Reading an antibody interface on the LeuA allosteric domain

The surface this antibody Fv covers is made of several loops, the neighbouring strand ends and the last turn of a helix near the C-terminus. It is rich in arginine, with prolines and a tryptophan alongside. It belongs to a 2-isopropylmalate synthase LeuA allosteric (dimerisation) domain-containing protein from the Terrabacteria group. Every structure and binding outcome here is computed, and none is measured.

Target: MGMMARLRVAGVRVERTPGRVAVSVNLLHNDTMLSARVERPAGESAGVQVAAEAAVEAVRKAAAPGTAFTLQRASSHLVSAGPAVVAHIVVETPRGQEHLVGSALGRGGPLEDAAVAAVVDAVDRRLAWLLRR

Starting design: VH: EVQLVQSGAEVKKPGSSVKVSCKASGYTLDPVNVSWVRQAPGQGLEWMGEISTGYGATYYAQKFQGRVTITADESTSTAYMELSSLRSEDTAVYYCAREDLETDILLGYWGQGTLVTVSS VL: NFMLTQPHSVSESPGKTVTISCTRSSGSIKGSYVQWYQQRPGSAPTTVIYRNSKRPSGVPDRFSGSIDSSSNSASLTISGLKTEDEADYYCQSFDSSTDSSVFGGGTKLTVL

A model of the two together, with the target as the first chain:
């Protein structure tokens, strides 16, 4: 298992204004900050979904050639340890299409943090093929 | 347009190691995927492994796991494949192949091949 | 790894059409992209088809690639066959369960 490359959550900020929700995500990829912000009408998407969309957008900024990420769904679920988020991402690569699934526990914090962690968990399995600087 | 130039033919004794080089023409700072494929006389192509140079991540065919080491020196645009504990059945032409960054073809450019002969 | 099975040899006359099959032993042929390589005697392989059906620049449009889910196979079709098409042809795909590339056994095309 190649452990030399790292992708970590550096920050998640949720901003709520009347009728709108926005999530800003900072990921640390090796020594490079990948940043994205997604804003949606408040009744249109759950904060978990918006956070996952922002995480995927941040990941795209380091995408390897010929690689394209699509968030299929991010959803929260109650497990015995409390709420968790599952992220399902489809990635197109020169080798073919792959389905990635990641998850993270809420740990008593905002589920938006867990959504971003779930996206990172999904991508981490194929890091060297999916991401370049 | 990229050209891959490999090191010259080698004759090796059983039990020894060989290290084949593959130098890309031109200079690029962009990470690339470099693969190694061999072909025994009269036989088909056999994938050995690959390296993603940016991360240095390597992937090896199970058959060669533990005997093959693939490395790269980005400063010289050169990839290397080292095969240890050589046997007579390792006699083959060894090719490197590099990703074409414009088309995303993973085996887009091929070296000329390096004949490695293993005999006692 | 799954296996990719090709006929050992095929032959056909100039001007005719030949099809070379590539059958995947387990998992769906659609699970990964199929590439095709041409190798002339004494030379390195070159790509003639990638991502199932795309041609690199410089490859004549008489080369085409296709996928058939019902037979779990890929095919390389060469129409208007020319004597310079005489070569070995390999299919190749990626096995995501082992993170490996897999080559077919190769097909010798003879143009008579």
């Amino acid at each position: 298992m190649g452990m030399m490359a790292r992708l970590r959550v550096a920050g998640v900020r949720v901003e709520r204004t009347p009728g709108r929700v926005a999530v800003s995500v900072n990921l640390l990829h090796n020594d490079t900050m990948l940043s994205a912000r997604v804003e949606r009408p408040a009744g249109e998407s759950a904060g978990v979904q918006v956070a996952a969309e922002a995480a995927v957008e941040a990941v795209r900024k380091a995408a390897a050639p010929g690689t394209a990420f699509t968030l299929q769904r991010a959803s929260s679920h109650l497990v015995s340890a409390g709420p968790a988020v599952v992220a399902h991402i489809v990635v197109e690569t020169p080798r073919g299409q792959e389905h990635l699934v990641g998850s993270a526990l809420g740990r008593g914090g905002p589920l938006e943090d867990a959504a971003v962690a779930a996206v990172v968990d999904a991508v981490d399995r194929r890091l060297a093929w999916l991401l370049r600087r | 347009e990229v050209q891959l130039v490999q090191s010259g033919a080698e004759v090796k004794k059983p039990g020894s190691s060989v290290k084949v080089s593959c130098k890309a023409s031109g200079y690029t700072l962009d990470p690339v995927n470099v693969s190694w494929v061999r072909q025994a006389p009269g036989q088909g192509l056999e994938w050995m492994g690959e390296i993603s140079t940016g991360y240095g991540a390597t992937y090896y065919a199970q058959k060669f796991q533990g005997r093959v080491t693939i490395t790269a020196d980005e400063s010289t645009s050169t990839a290397y494949m080292e095969l240890s504990s050589l046997r007579s059945e390792d006699t083959a032409v060894y090719y490197c192949a590099r990703e074409d960054l414009e088309t995303d073809i993973l085996l887009g450019y091929w070296g000329q091949g390096t004949l490695v002969t293993v005999s006692s | 790894n799954f296996m990719l099975t090709q006929p050992h040899s095929v032959s056909e006359s100039p001007g005719k059409t030949v099809t070379i099959s590539c059958t995947r032993s387990s998992g769906s042929i659609k699970g990964s992209y199929v590439q095709w390589y041409q190798q002339r005697p004494g030379s390195a392989p070159t790509t003639v088809i990638y991502r199932n059906s795309k041609r690199p620049s410089g490859v004549p449009d008489r080369f085409s690639g296709s996928i058939d889910s019902s037979s779990n196979s890929a095919s390389l079709t060469i129409s208007g066959l020319k004597t310079e098409d005489e070569a070995d042809y390999y299919c190749q795909s990626f096995d995501s369960s082992t993170d490996s590339s897999v080559f077919g056994g190769g097909t010798k095309l003879t143009v008579l």

Numbering runs sequentially along each chain. Binder residues are marked VH or VL, and unmarked residues are the target's. Each candidate is compared with the parent, the best design so far.

Q: The first candidate changes F to V at VL position 94, where the phenylalanine rests against R95 and W129. Is this affinity-enhancing, affinity-reducing or neutral?

A: Strongly affinity-reducing, by prediction, so the parent stays. No reliable bound arrangement emerges. Valine is probably too short to replace a ring that lies against both an arginine and a tryptophan.

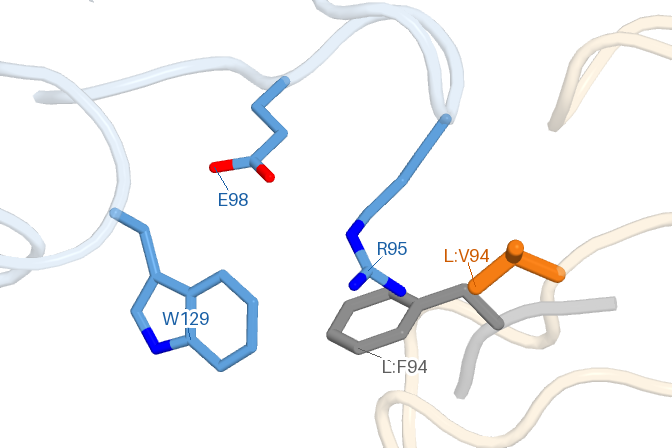
F to V at VL position 94, with the old side chain gray, the new one orange, and target R95, E98 and W129 blue. Dashes in these pictures mark polar contacts in a single prediction; the text counts only contacts that most of the models share.

Q: This candidate changes D to E at VH position 104 and L to I at VH position 106. The aspartate touches P65 and G66, the leucine P94 and R95. Would ordering it give me a better binder?

A: No, a roughly equivalent one is predicted, and the parent stays. Both replacements keep those contacts, and the glutamate adds a hydrogen bond to the G66 backbone. Similar chemistry seems to do a similar job.

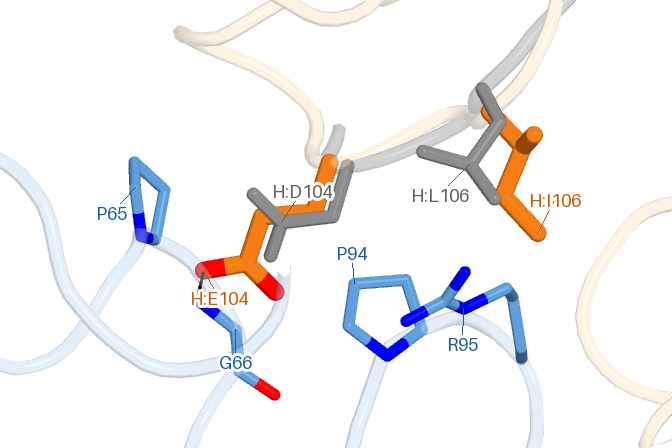
D to E at VH position 104 and L to I at VH position 106, beside P65, G66, P94 and R95.

Q: VH E50 forms a salt bridge with R95. Does changing E to K at this position compromise binding?

A: Yes, predicted binding is badly compromised, and the change is dropped. The antibody cannot be placed with confidence. Reversing the charge likely turns attraction to R95 into repulsion.

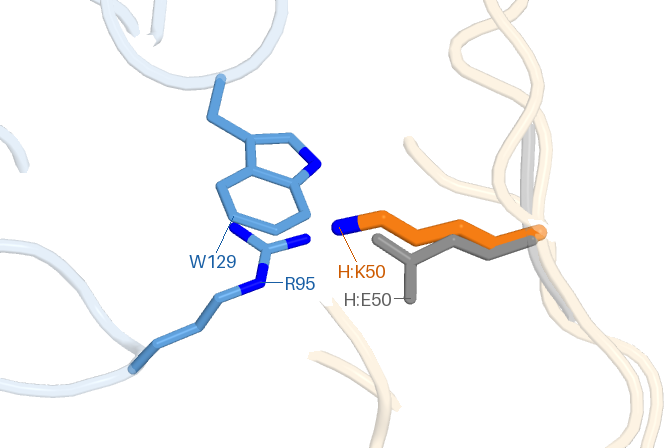
E to K at VH position 50, laid onto the parent's pose near R95 and W129.

Q: VH P31 lies against R132. With P to N at this position, is binding tightened or loosened?

A: Tightened, by the look of the model, and this candidate becomes the parent. The asparagine touches R132 and R133 and hydrogen-bonds to the R133 backbone. Its amide may suit the target's polar tail better than a proline ring, which cannot donate a hydrogen bond.

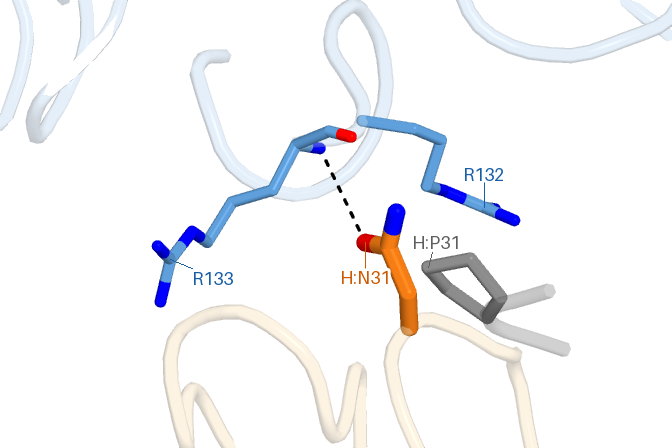
P to N at VH position 31, beside R132 and R133.

Q: Take N to W at VH position 31 with L to E at VH position 106. The asparagine contacts R132 and R133, the leucine P94 and R95. Does the pair do anything to binding?

A: Yes, it weakens predicted binding, so the parent stays. The tryptophan reaches H29 and N30 as well, and a backbone hydrogen bond to R132 replaces the bond to R133. The glutamate forms a salt bridge with R95 but leaves P94. Elsewhere, VH L101 gains contact with P65, while VH S52 loses its hydrogen bond to the A128 backbone. The losses may outweigh the gains, though neither change can be blamed alone.

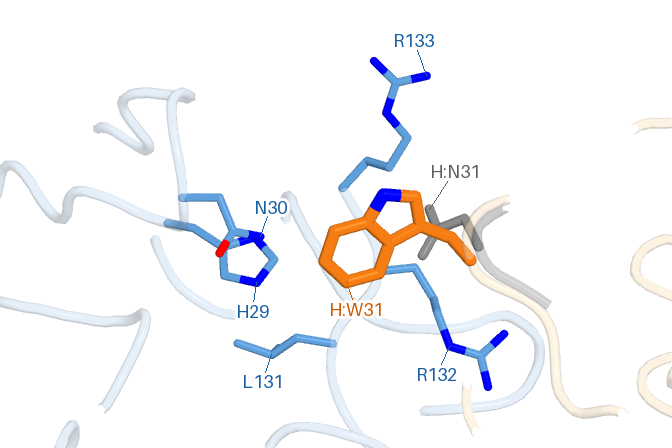
N to W at VH position 31, among H29, N30, L131, R132 and R133.

Q: Next come A to T at VH position 57 and D to G at VH position 104. The alanine only grazes A128, while the aspartate meets P65, G66 and P94. Is the pair affinity-enhancing, affinity-reducing or neutral?

A: Affinity-enhancing, as computed, and both changes join the parent. The threonine settles against A128, the glycine hardly reaches the aspartate's partners, and VH E50 loses a hydrogen bond to W129. Better packing on the helix may help, as may removing a charge beside two prolines, but the effects are not separated.

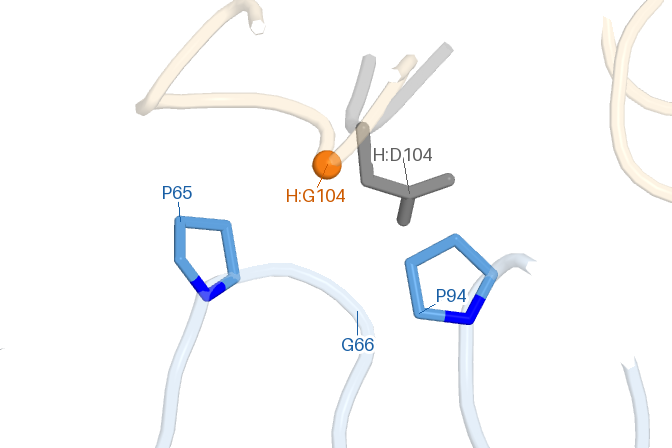
D to G at VH position 104, near P65, G66 and P94.

Q: VH Y59 leans on W129, and VH L106 on P94 and R95. Would ordering Y to Q at VH position 59 with L to Y at VH position 106 give me a better binder?

A: No, a much worse one is predicted, and neither change is kept. The glutamine finds no lasting contact, and the new tyrosine only brushes R95. The antibody shifts, with VH Y55 leaving L127 for M4, N30 and R133. VH S52 loses its bond to A128, and VH E99 its salt bridge with R132. Losing the ring beside W129, adding bulk beside R95, or both could be responsible.

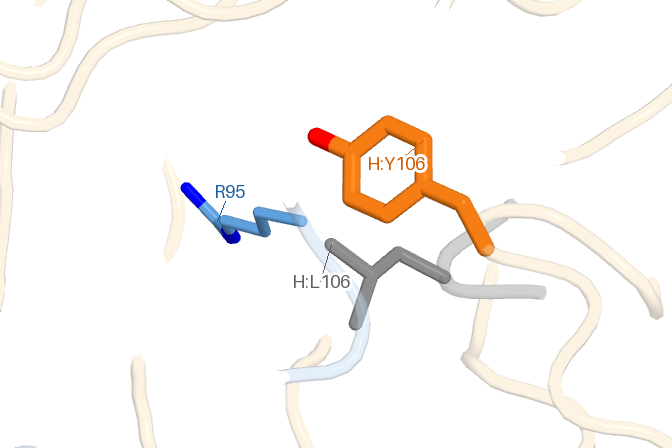
L to Y at VH position 106 near R95, with the parent laid onto the new pose.

Q: This candidate changes Y to G at VH position 55 and E to R at VH position 102. The tyrosine touches R6, L127 and A128 and hydrogen-bonds to H29, while the glutamate has no consistent partner. Is binding compromised?

A: Yes, severely in the prediction, so the parent stays. No dependable complex is found. Removing such a well-connected ring is a plausible cause, although extra positive charge near an arginine-rich surface could also hurt.

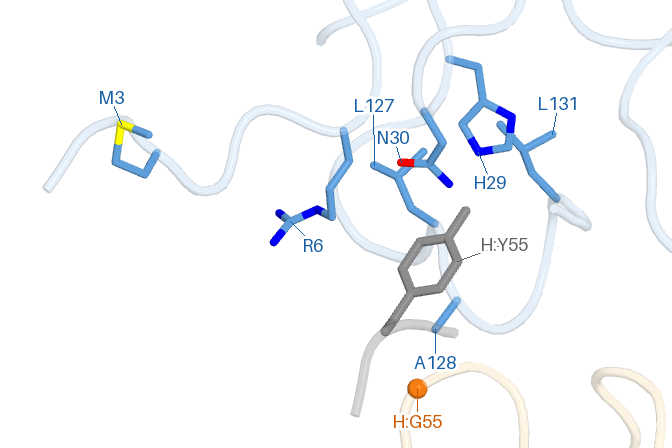
Y to G at VH position 55, with nearby residues including R6, H29, L127 and A128.

Q: VL R51 makes a salt bridge with E92 and a hydrogen bond to the G66 backbone. With R to W at this position, is binding tightened or loosened?

A: Loosened, by the look of the model, and the arginine stays. The tryptophan lies against G66 and P94 without either polar link. VL Y33 loses its packing and backbone hydrogen bond with R95, though VH L101 gains contact with R132. Nonpolar contact apparently cannot replace the charge pairing here.

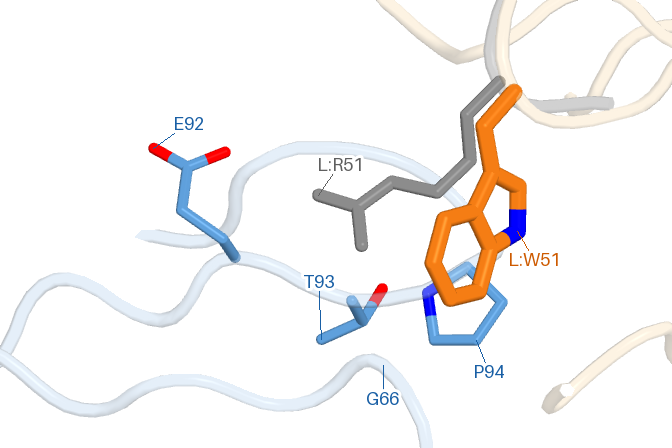
R to W at VL position 51, beside G66, E92, T93 and P94.

Q: Now take Y to R at VH position 55 with E to D at VH position 102. The tyrosine engages R6, H29, L127 and A128, and the glutamate holds nothing steadily. Does this affect binding at all?

A: Yes, it greatly weakens predicted binding, and both changes are dropped. The antibody has no convincing placement. Because the change at VH position 102 is mild, suspicion falls mainly on exchanging the aromatic ring for a positive charge near R6.

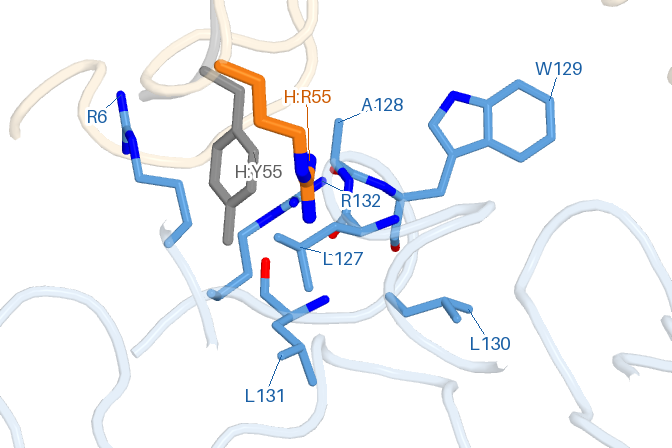
Y to R at VH position 55, laid onto the parent's pose near R6 and L127 through R132.

Q: Consider G to Y at VH position 54 and T to L at VH position 57. The glycine's backbone hydrogen-bonds to R6, and the threonine touches A128. Is the pair affinity-enhancing, affinity-reducing or neutral?

A: Sharply affinity-reducing, by prediction, so the parent stays. There is no trustworthy structure to inspect. Either larger side chain might crowd this binder loop against the target.

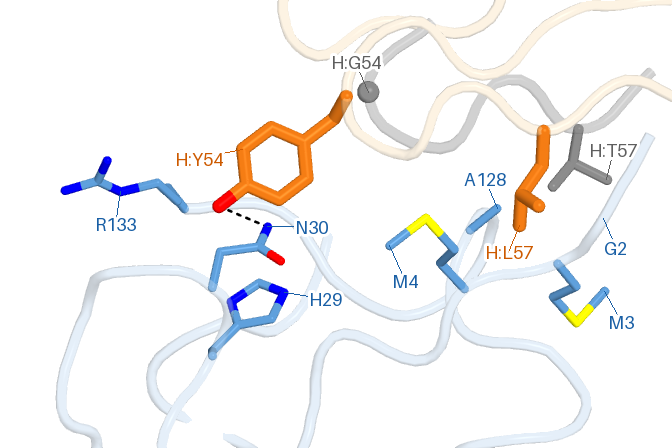
G to Y at VH position 54 and T to L at VH position 57, with residues including M3, H29, N30 and A128.

Q: In the parent, VH N31 now touches just R132, and the VH G54 backbone bonds to R6. Would ordering N to D at VH position 31 with G to N at VH position 54 give me a better binder?

A: No, an about equivalent one is expected, and the parent stays. The aspartate contacts R132 and R133, with hydrogen bonds involving backbone at each. The new asparagine bonds to the backbones of A128 and L131 in place of the R6 link. Small polar residues seem tolerated, but the added bonds bring no evident advantage.

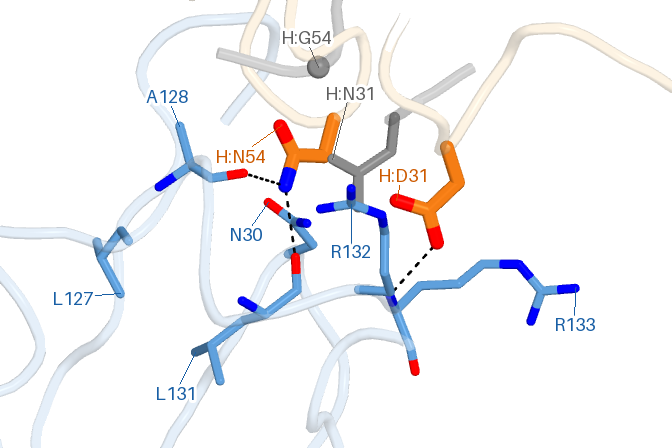
N to D at VH position 31 and G to N at VH position 54, with residues including A128, L131, R132 and R133.

Q: This candidate changes N to S at VH position 33 and Y to P at VL position 33. The asparagine skims R95 and R132. The tyrosine covers T93 through G96, hydrogen-bonds to E92 and pairs backbone to backbone with R95. Is binding compromised?

A: No, predicted binding is essentially intact, though the parent is kept. The serine remains marginal, and the proline retains only P94 and G96. New contacts elsewhere may compensate: VL S32 bonds to the R95 backbone, VH E50 bonds to W129, and VH L101 touches R132.

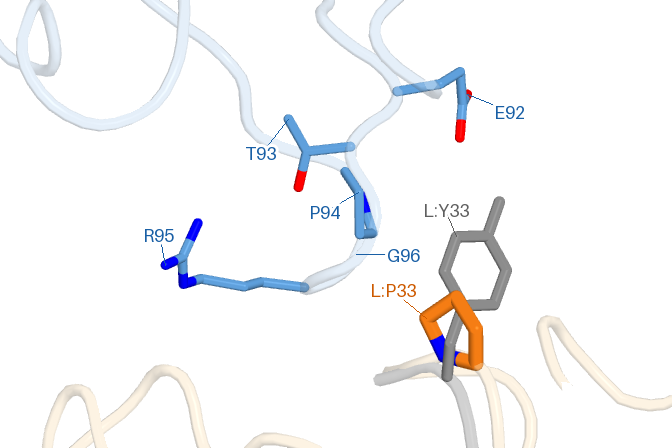
Y to P at VL position 33, beside E92 through G96.

Q: VH G104 scarcely meets P65, G66 and P94, while VL F94 rests on R95 and W129. With G to Y at VH position 104 and F to D at VL position 94, is binding tightened or loosened?

A: Greatly loosened, going by the model, and neither change is kept. The tyrosine packs against P65, G66 and P94, and the aspartate forms a salt bridge with R95 but gives up W129. VH G54 gains a backbone bond to R133, while VH S52 loses A128 and VH Y55 loses L127. Given the earlier valine result, the missing phenylalanine is the likelier cause, though the tyrosine may contribute.

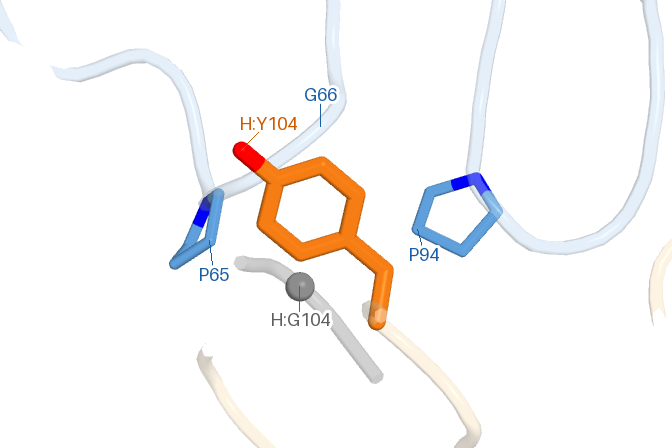
G to Y at VH position 104, near P65, G66 and P94.

The best design overall carries P to N at VH position 31, A to T at VH position 57 and D to G at VH position 104. It is predicted to bind far better than the start, with moderate confidence in the modelled interface.

Final design: VH: EVQLVQSGAEVKKPGSSVKVSCKASGYTLDNVNVSWVRQAPGQGLEWMGEISTGYGTTYYAQKFQGRVTITADESTSTAYMELSSLRSEDTAVYYCAREDLETGILLGYWGQGTLVTVSS VL: NFMLTQPHSVSESPGKTVTISCTRSSGSIKGSYVQWYQQRPGSAPTTVIYRNSKRPSGVPDRFSGSIDSSSNSASLTISGLKTEDEADYYCQSFDSSTDSSVFGGGTKLTVL

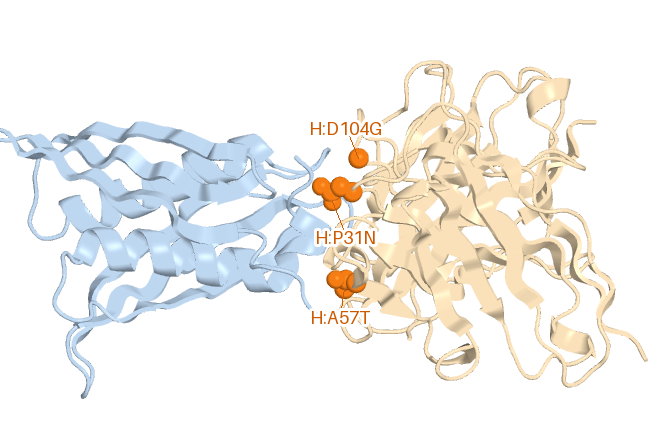
The whole final complex, with the target pale blue, the binder pale orange, and side chains that differ from the start as orange spheres.

The predictions favor aromatic rings at VL position 94, against R95 and W129, and at VH position 55, among R6, H29, L127 and A128. They also favor matched charges, with VH E50 facing R95 and VL R51 facing E92. VH Y59 on W129 and leucine or isoleucine at VH position 106 look worth keeping, although, as with VH Y55, the evidence comes from paired changes. The salt bridges from VH E99 to R132 and VL D99 to R126 fit the pattern but are untested.

Around these anchors, the predictions favor modest side chains: asparagine or aspartate at VH position 31, glycine or asparagine at VH position 54, and threonine at VH position 57 together with glycine at VH position 104. They argue against placing a positive charge opposite R95, trading an aromatic anchor for a salt bridge, or adding bulk merely to touch more of the target.